Changing a minibinder against a Comamonadaceae helix-turn-helix regulator

The target is a helix-turn-helix transcriptional regulator from Comamonadaceae, possibly a single domain of it.

Target sequence: MKDVSEQQLAKAVGAAISKARVQCGLTQDQAAEALEIGPEAISRMERGVVVPSLARLVEFAELFKCPVETFFNKATGLTDDNANAIAQHLNKLSRADRQFVLELVEKTCEHLARK

Starting binder sequence: SFSIAAYLQRLLRQAVATALRQLIEKYLRAERRRKAAGLSEEEDEEEEEEEDREFLRELLQIIRFREAMLRVIARIAEAERRAS

Modelled complex:
């Protein structure tokens, strides 16, 4: 039985594949023909039945002319972020508060790198 | 108004983006090394499957860590509300 996190990942990746395919103007049949796979395989991946391999996702990225990272943005919480809002918040911090925030980010980055 | 919790959430997002990019680059490099190694078809398939499992495991670790940090940040947000 897949855990809930894996199921959520598969659905988010599948939705991102579908969105990128539609934005590129391709039907499922056209994408299947270009990648030399069955149209049911694409349909299963878009519905989130399984997380495609990274190699498969690179092929999608090349066909749809998008970065492969795009397929993971929703699952990792990287959808739409306002860079201007972040800059405005940083500019309002005192120097002491900015240092505290940078230290927290550094500790978080160190933790993620060890896992 | 400014919220420390909201600000930390945005910085966490940046750390996750960096970790994701590094993870993808790691396994794309591994794929290139495997394809260059001249393995038999069976050996290549076995290594690819193992690399795919490792990629998924590490990706899920990034996601779970983000979710845990968001719970910590949510406690900070609650404390901010009660102090105001």
């Amino acid at each position: 039985m897949k855990d809930v996190s894996e199921q959520q990942l598969a659905k988010a990746v599948g939705a991102a594949i579908s969105k990128a395919r539609v934005q590129c103007g391709l039907t499922q049949d056209q994408a299947a023909e270009a990648l030399e796979i069955g149209p049911e395989a694409i349909s299963r991946m878009e519905r989130g039945v399984v997380v495609p391999s990274l190699a498969r996702l690179v092929e999608f990225a090349e066909l749809f002319k998008c970065p492969v990272e795009t397929f993971f943005n929703k699952a990792t919480g990287l959808t739409d972020d306002n860079a201007n809002a972040i800059a405005q918040h940083l500019n309002k911090l005192s120097r002491a508060d900015r240092q505290f925030v940078l230290e927290l980010v550094e500790k978080t980055c160190e933790h993620l790198a060890r896992k | 108004s400014f919220s420390i919790a909201a600000y930390l959430q945005r910085l966490l997002r940046q750390a996750v983006a960096t970790a994701l990019r590094q993870l993808i680059e790691k396994y794309l490099r591994a794929e290139r090394r495997r394809k260059a190694a001249g393995l038999s078809e069976e050996e290549d398939e076995e290594e690819e499957e193992e690399e795919d499992r490792e990629f998924l495991r590490e990706l899920l670790q990034i996601i779970r860590f983000r979710e845990a940090m968001l719970r910590v940040i949510a406690r900070i947000a609650e404390a901010e509300r009660r102090a105001s």

All structures and effects on binding here are computed, reflecting how a prediction rates the interface, and none is measured.

Round 1. The binder's first helix takes Tyr7 to His and Arg21 to Trp. Neither original residue has known contacts, since the starting design cannot be placed reliably on the target. Predicted binding is weaker. The variant cannot be placed either, so the cause is unclear, and the starting sequence remains the working design.

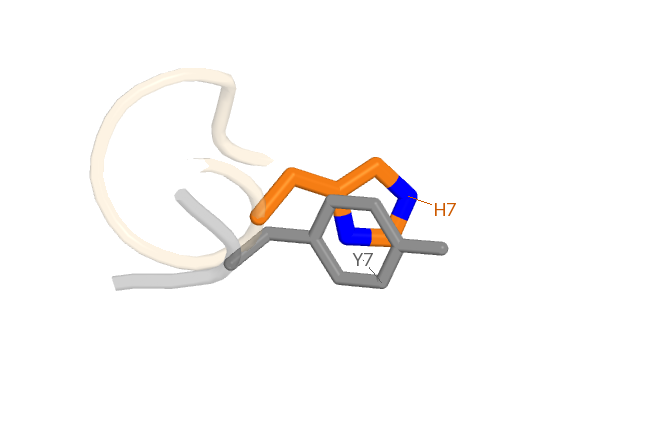
Tyr7 to His, with the old binder overlaid on the new pose and no target residue near enough to draw; close-ups show old side chains gray, new ones orange and target residues blue. The close-ups each come from a single predicted structure, whose polar contacts are dashed; the text follows the consensus of the predictions, so the two can differ.

Round 2. Leu28 to Ile in the first helix comes with Leu60 to Arg in the second, both at positions with no established partners. Predicted affinity is about the same, and the pair is not kept. With the placement still uncertain, this says little about what either position tolerates.

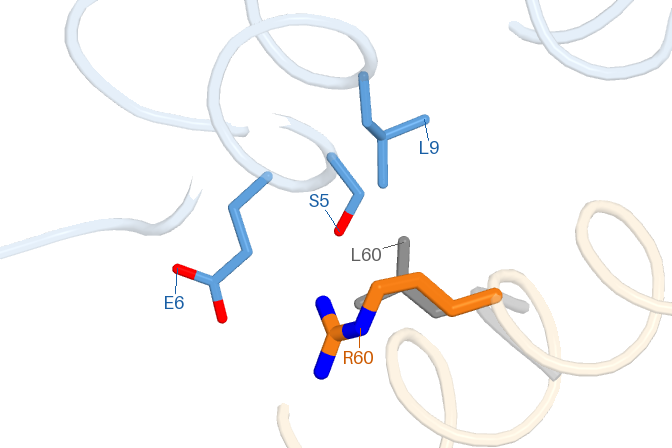
Leu60 to Arg, beside target Ser5, Glu6 and Leu9.

Round 3. Arg13 to Gln and Arg21 to Glu remove positive charge from the first helix, while Leu56 to Met puts a more flexible side chain on the second. None has defined contacts beforehand. The set is predicted to be harmful and is dropped, with no dependable structure to explain why.

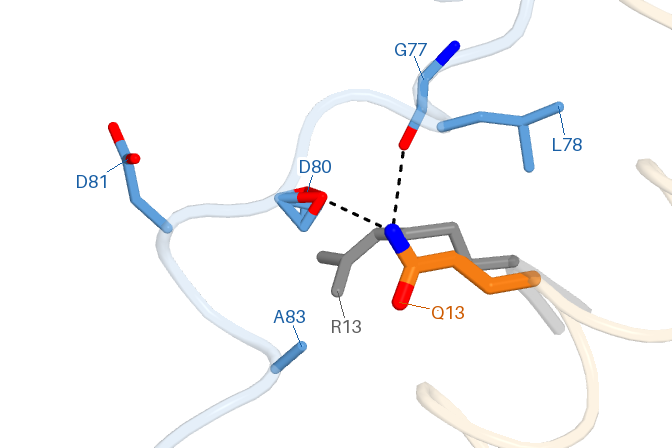
Arg13 to Gln, near target Gly77, Leu78, Asp80, Asp81 and Ala83.

Round 4. The changes are Ala17 to Leu in the first helix and Asp52 to Met and Arg66 to Ile in the second, again without known partners. Predicted affinity is lower. The added hydrophobic surface does not settle the binder on the target, and the working design stands.

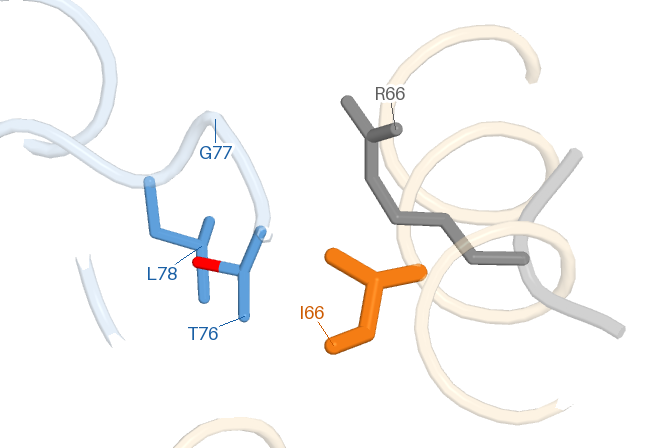
Arg66 to Ile, near target Thr76, Gly77 and Leu78.

Round 5. Three glutamines with no assigned contacts are replaced: Gln14 to Leu and Gln22 to Arg in the first helix, and Gln61 to Arg in the second. Predicted binding is stronger, and this becomes the working design. The complex now has a credible arrangement, with Leu14 against target Leu90 and Arg22 hydrogen-bonded to target Gln99, while Arg61 finds no consistent partner. A hydrophobic contact and a long polar one may together fix the first helix in place, though no change is tested alone.

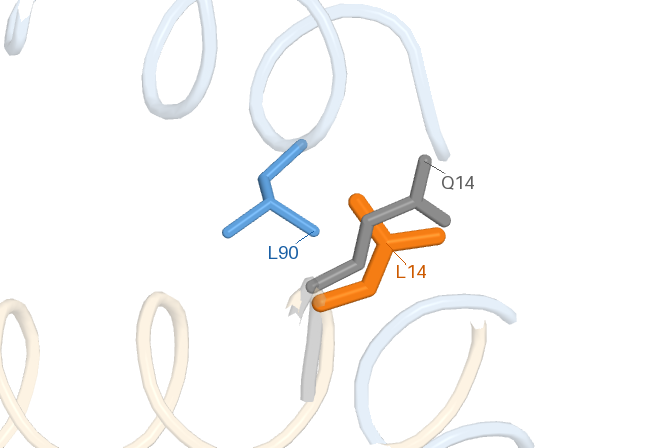
Gln14 to Leu beside target Leu90, with the old binder overlaid on the new pose.

Round 6. The second helix takes Arg66 to His and Val72 to Ile. Binder Arg66 lies against target Thr76 and hydrogen-bonds to its backbone, while Val72 only grazes target Leu112. Predicted affinity is much lower, the placement becomes unreliable, and both changes are discarded. Histidine may be too short to reach that backbone, although the isoleucine could also contribute.

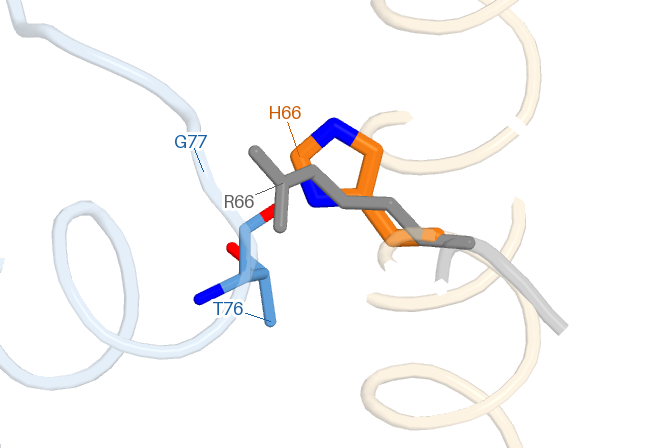
Arg66 to His, with target Thr76 and Gly77.

Round 7. This round combines Leu8 to Phe, Ile24 to Phe and Phe55 to Leu. Leu8 brushes target Thr108, Ile24 sits against target Val68, Glu69 and Phe72, and Phe55 meets target Leu54 and Phe72. Predicted binding is far weaker, with no trustworthy complex, so the working design stays. Positions 24 and 55 share target Phe72, and enlarging one while shrinking the other probably spoils the fit around it.

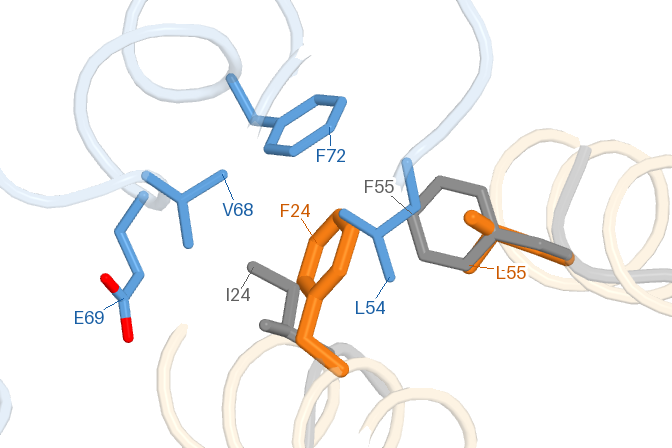
Ile24 to Phe and Phe55 to Leu, overlaid on the earlier pose with target Leu54, Val68, Glu69 and Phe72.

Round 8. Along the first helix come Ala15 to Leu, Thr18 to Gln and Arg22 to Glu. Ala15 touches target Val105, Thr18 touches target Leu90 and Leu102, and Arg22 bonds to target Gln99. The combination is predicted to be harmful and is set aside. The binder's position is uncertain again. Glutamine may suit the leucines poorly, and glutamate reverses the charge near an acidic stretch of the target helix.

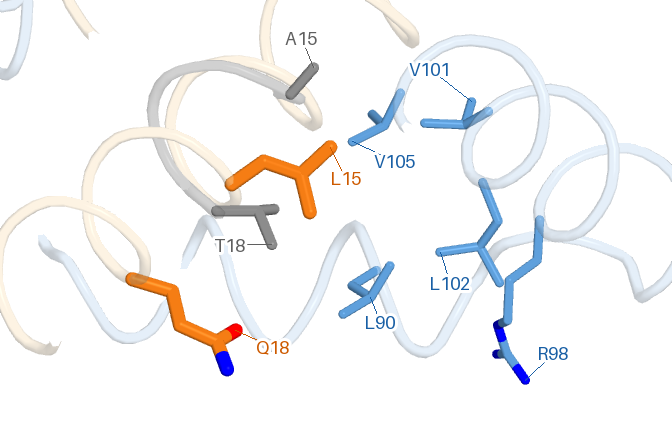
Ala15 to Leu and Thr18 to Gln, with target Leu90, Arg98, Val101, Leu102 and Val105.

Round 9. Thr18 to Ala, Ile24 to Phe and Arg66 to Ser alter three separate contacts: with target Leu90 and Leu102, with the patch around target Phe72, and with target Thr76, respectively. Predicted affinity is sharply lower, and no reliable arrangement survives. Lost packing at 18, crowding at 24 and a lost hydrogen bond at 66 are all plausible causes. None of the changes is kept.

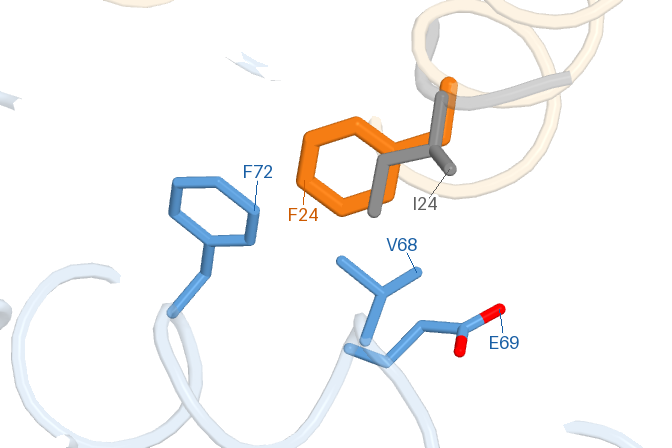
Ile24 to Phe, overlaid on the earlier pose with target Val68, Glu69 and Phe72.

Round 10. Tyr27 to Thr in the first helix joins Phe55 to Gln and Glu67 to Phe in the second. Tyr27 and Glu67 only skim target Leu54 and Gln8, respectively, whereas Phe55 rests on target Leu54 and Phe72. Predicted binding is much weaker, the docking is uncertain, and the set is rejected. Phe55 had the most substantial contacts, so putting a polar amide against those hydrophobic partners is the likeliest cause.

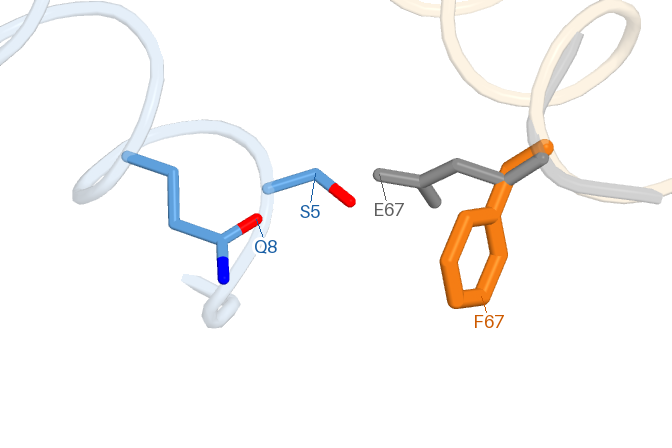
Glu67 to Phe, overlaid on the earlier pose with target Ser5 and Gln8.

Round 11. The changes are Arg10 to Ala, Ala15 to Ile and Glu67 to Arg. Arg10 has no regular partner, Ala15 contacts target Val105, and Glu67 lightly touches target Gln8. Predicted affinity is much higher, and all three enter the working design. Ala10 settles against target His89, Ile15 spans target Val105 and Thr108, and Arg67 hydrogen-bonds to target Gln8. Binder Leu14 and Thr18 also gain target Val105, and Thr18 reaches target Cys109. Trimming position 10 while filling out 15 may seat the first helix more snugly, though the credit cannot be divided.

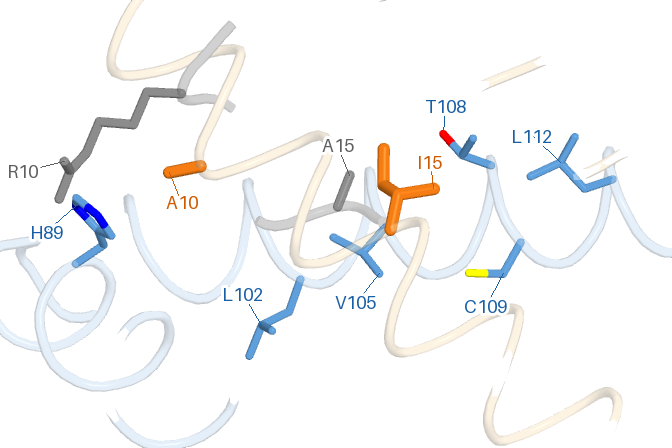
Ala15 to Ile and Arg10 to Ala, with target His89, Leu102, Val105, Thr108, Cys109 and Leu112.

Round 12. Arg13 to Ala accompanies two reversions, Leu14 to Gln and Arg22 to Gln. In the working design, Arg13 lies on target Asn82, Leu14 on target Ile86 and Val105, and Arg22 forms a salt bridge with target Glu106. The trio is predicted to be very harmful and is dropped. The binder shifts: Ala13 meets target Ile86, Gln14 only grazes target Ile86 and Leu90, and Gln22 has no lasting partner. Other contacts appear, but binder Ala10, Ile15 and Val16 lose target His89, Thr108 and Leu78, respectively. Giving up both hydrophobic packing and a charge pair probably loosens the helix.

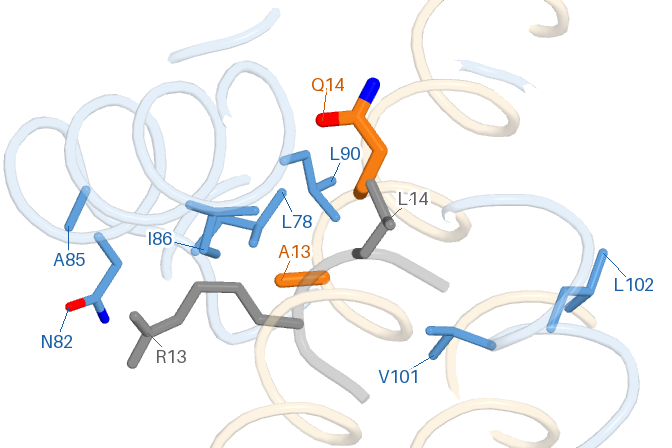
Leu14 to Gln and Arg13 to Ala, with target residues including Leu78, Asn82, Ile86 and Leu90.

Round 13. Three aliphatic residues become rings: Leu14 to Trp, Ile24 to His and Leu59 to Trp. Leu14 contacts target Ile86 and Val105, Ile24 contacts target Val68, Glu69 and Phe72, and Leu59 contacts target Leu9 and Phe72. Predicted binding is far weaker, and the variant, which cannot be placed with confidence, is discarded. These sites may simply lack room for broad, rigid side chains.

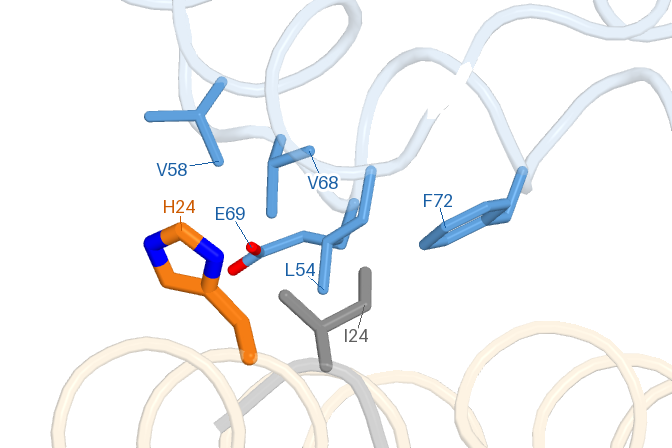
Ile24 to His, with target Leu54, Val58, Val68, Glu69 and Phe72.

Round 14. The second helix takes Leu56 to Ile, Glu58 to Lys and Ile63 to Phe. Leu56 touches target Glu6, Glu58 brushes target Ala113, and Ile63 sits on target Ala75. Predicted affinity is lower, so the working design stands. Ile56 meets target Val51, Lys58 bonds to the backbone of target Ala113, and Phe63 adds target Ser5, Gln8 and Leu9. Elsewhere, binder Thr18 loses target Val105 and Ile24 loses target Val68. The new contacts do not explain the decline, but the larger ring may ease the first helix out of its seat.

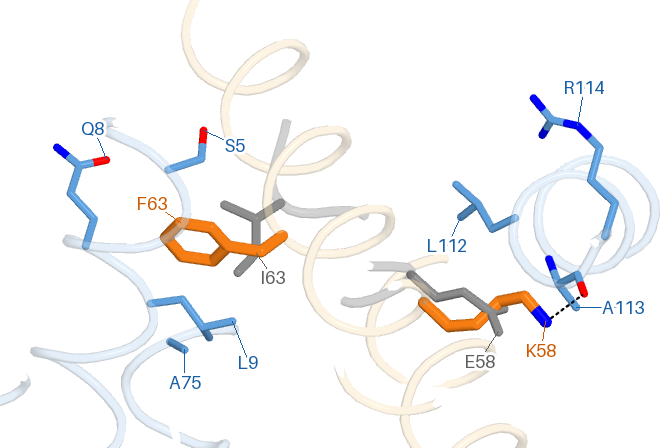
Ile63 to Phe and Glu58 to Lys, with target residues including Gln8, Leu9, Ala75 and Ala113.

Round 15. Ile24 to Tyr and Tyr27 to Ile are combined with Phe65 to Ile. Ile24 occupies the patch around target Phe72, Tyr27 skims target Leu54, and Phe65 covers target Thr108 and Leu112. The set is predicted to be very harmful, leaves no dependable complex, and is not kept. Every ring tried at 24 has come with a large drop, suggesting a tight site, though always alongside other changes. Shrinking Phe65 may also leave a gap.

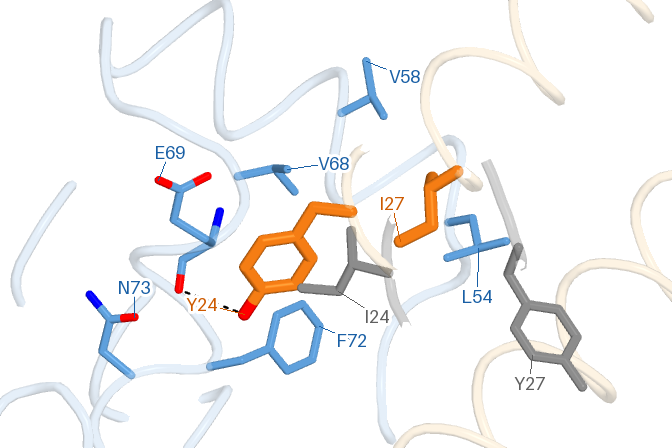
Ile24 to Tyr and Tyr27 to Ile, with target residues including Leu54, Val68, Glu69 and Phe72.

Round 16. The changes are Leu14 to Phe, Ile15 to Val and Ile63 to Pro. Leu14 and Ile15 share target Val105 and also touch target Ile86 and Thr108, respectively, while Ile63 contacts target Ala75. Predicted binding is much weaker, the placement turns uncertain, and all three are dropped. Proline lacks the backbone amide hydrogen a helix needs and may kink the second helix, so this says less about 14 and 15.

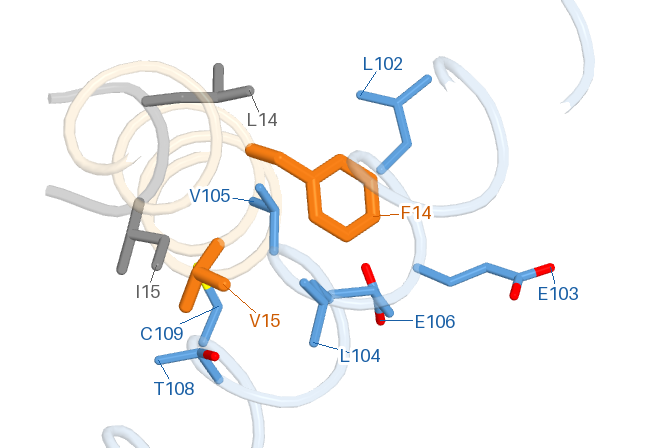
Leu14 to Phe and Ile15 to Val, overlaid on the earlier pose with target residues including Leu102, Val105 and Thr108.

Round 17. Leu11 to Ile and Leu56 to Ile alter branching without altering size. Leu11 lightly touches target Val101, Leu104 and Val105, and Leu56 contacts target Glu6. Predicted affinity is higher, and the pair joins the working design. Ile11 rests firmly on target Val101, and Ile56 adds target Val51 to Glu6. Binder Tyr7, Ala10 and Arg13 gain target His89, Ile86 and Leu78, respectively, although Leu14 loses target Ile86 and Thr18 loses target Val105. A better fit of shape is the likely reason. Ile56 also appeared in round 14, so the decline there probably came from its companions.

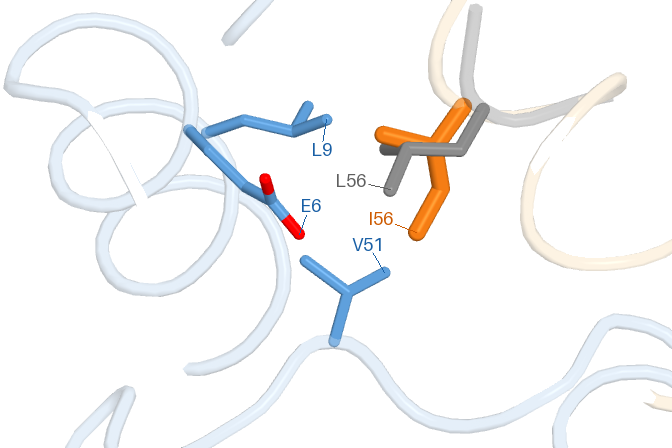
Leu56 to Ile, with target Glu6, Leu9 and Val51.

Round 18. The changes are Arg13 to Tyr, Glu31 to Ile and Glu58 to Arg. Arg13 lies along target Leu78, Asn82 and Ile86 and bonds to the backbone of target Thr79. Glu31 touches target Ala55, and Glu58 has no consistent partner. Predicted affinity is essentially unchanged, and the set is not adopted. Tyr13 keeps the packing and adds target Ala83 but gives up the hydrogen bond. Ile31 adds target Leu54, and Arg58 bonds to the backbone of target Ala113 and Arg114. Gains and losses may cancel, including binder Ala10's lost contact with target His89.

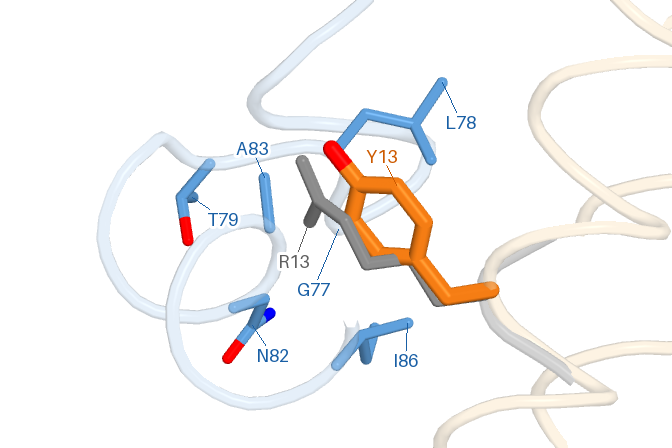
Arg13 to Tyr, with target Gly77, Leu78, Thr79, Asn82, Ala83 and Ile86.

The best design overall comes from round 17, with a confidently modelled interface and far stronger predicted binding than the start. It carries Arg10 to Ala, Leu11 to Ile, Gln14 to Leu, Ala15 to Ile, Gln22 to Arg, Leu56 to Ile, Gln61 to Arg and Glu67 to Arg.

Final binder sequence: SFSIAAYLQAILRLIVATALRRLIEKYLRAERRRKAAGLSEEEDEEEEEEEDREFIRELLRIIRFRRAMLRVIARIAEAERRAS

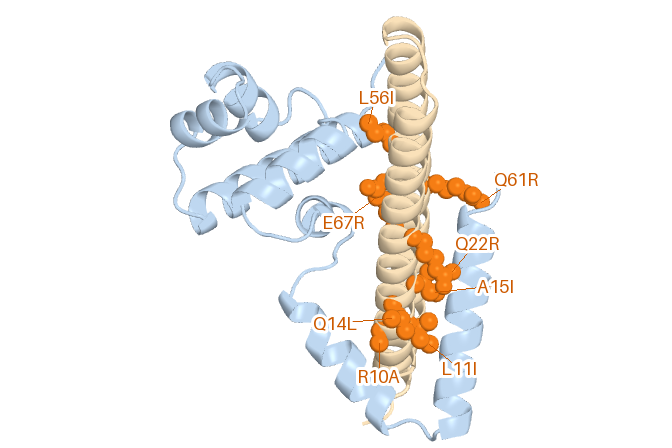
The whole final complex, with the target pale blue, the binder pale orange and side chains that differ from the start as orange spheres.

For this target, the predictions favor two helices presenting closely fitted hydrophobic side chains, though changes always came in groups and single-position preferences are inferences. On the first helix, they favor a small residue at 10 against target Ile86 and His89, and aliphatic Ile11, Leu14 and Ile15 along target Val101, Val105 and Thr108. Around target Phe72, they favor aliphatic Leu20, Ile24 and Leu59, with aromatic Phe55 also reaching target Leu54. Binder Ile56 fits beside target Val51, Ile63 against target Ala75, and Phe65 over target Thr108 and Leu112.

Long polar side chains supplement that packing. Binder Arg22 pairs with target Glu106, while Arg13, Arg61 and Arg66 reach the target backbone at Thr79, at Leu112 and Arg114, and at Thr76, respectively. Tyrosine also appears tolerable at 13.

The predictions disfavor sets that put rings at 14, 24 or 59, put glutamine at 14 or 55, remove the arginine at 22 or 66, or place proline within a helix. They also give little reason to add contacts for their own sake, since a bulkier side chain can touch more of the target without raising predicted affinity.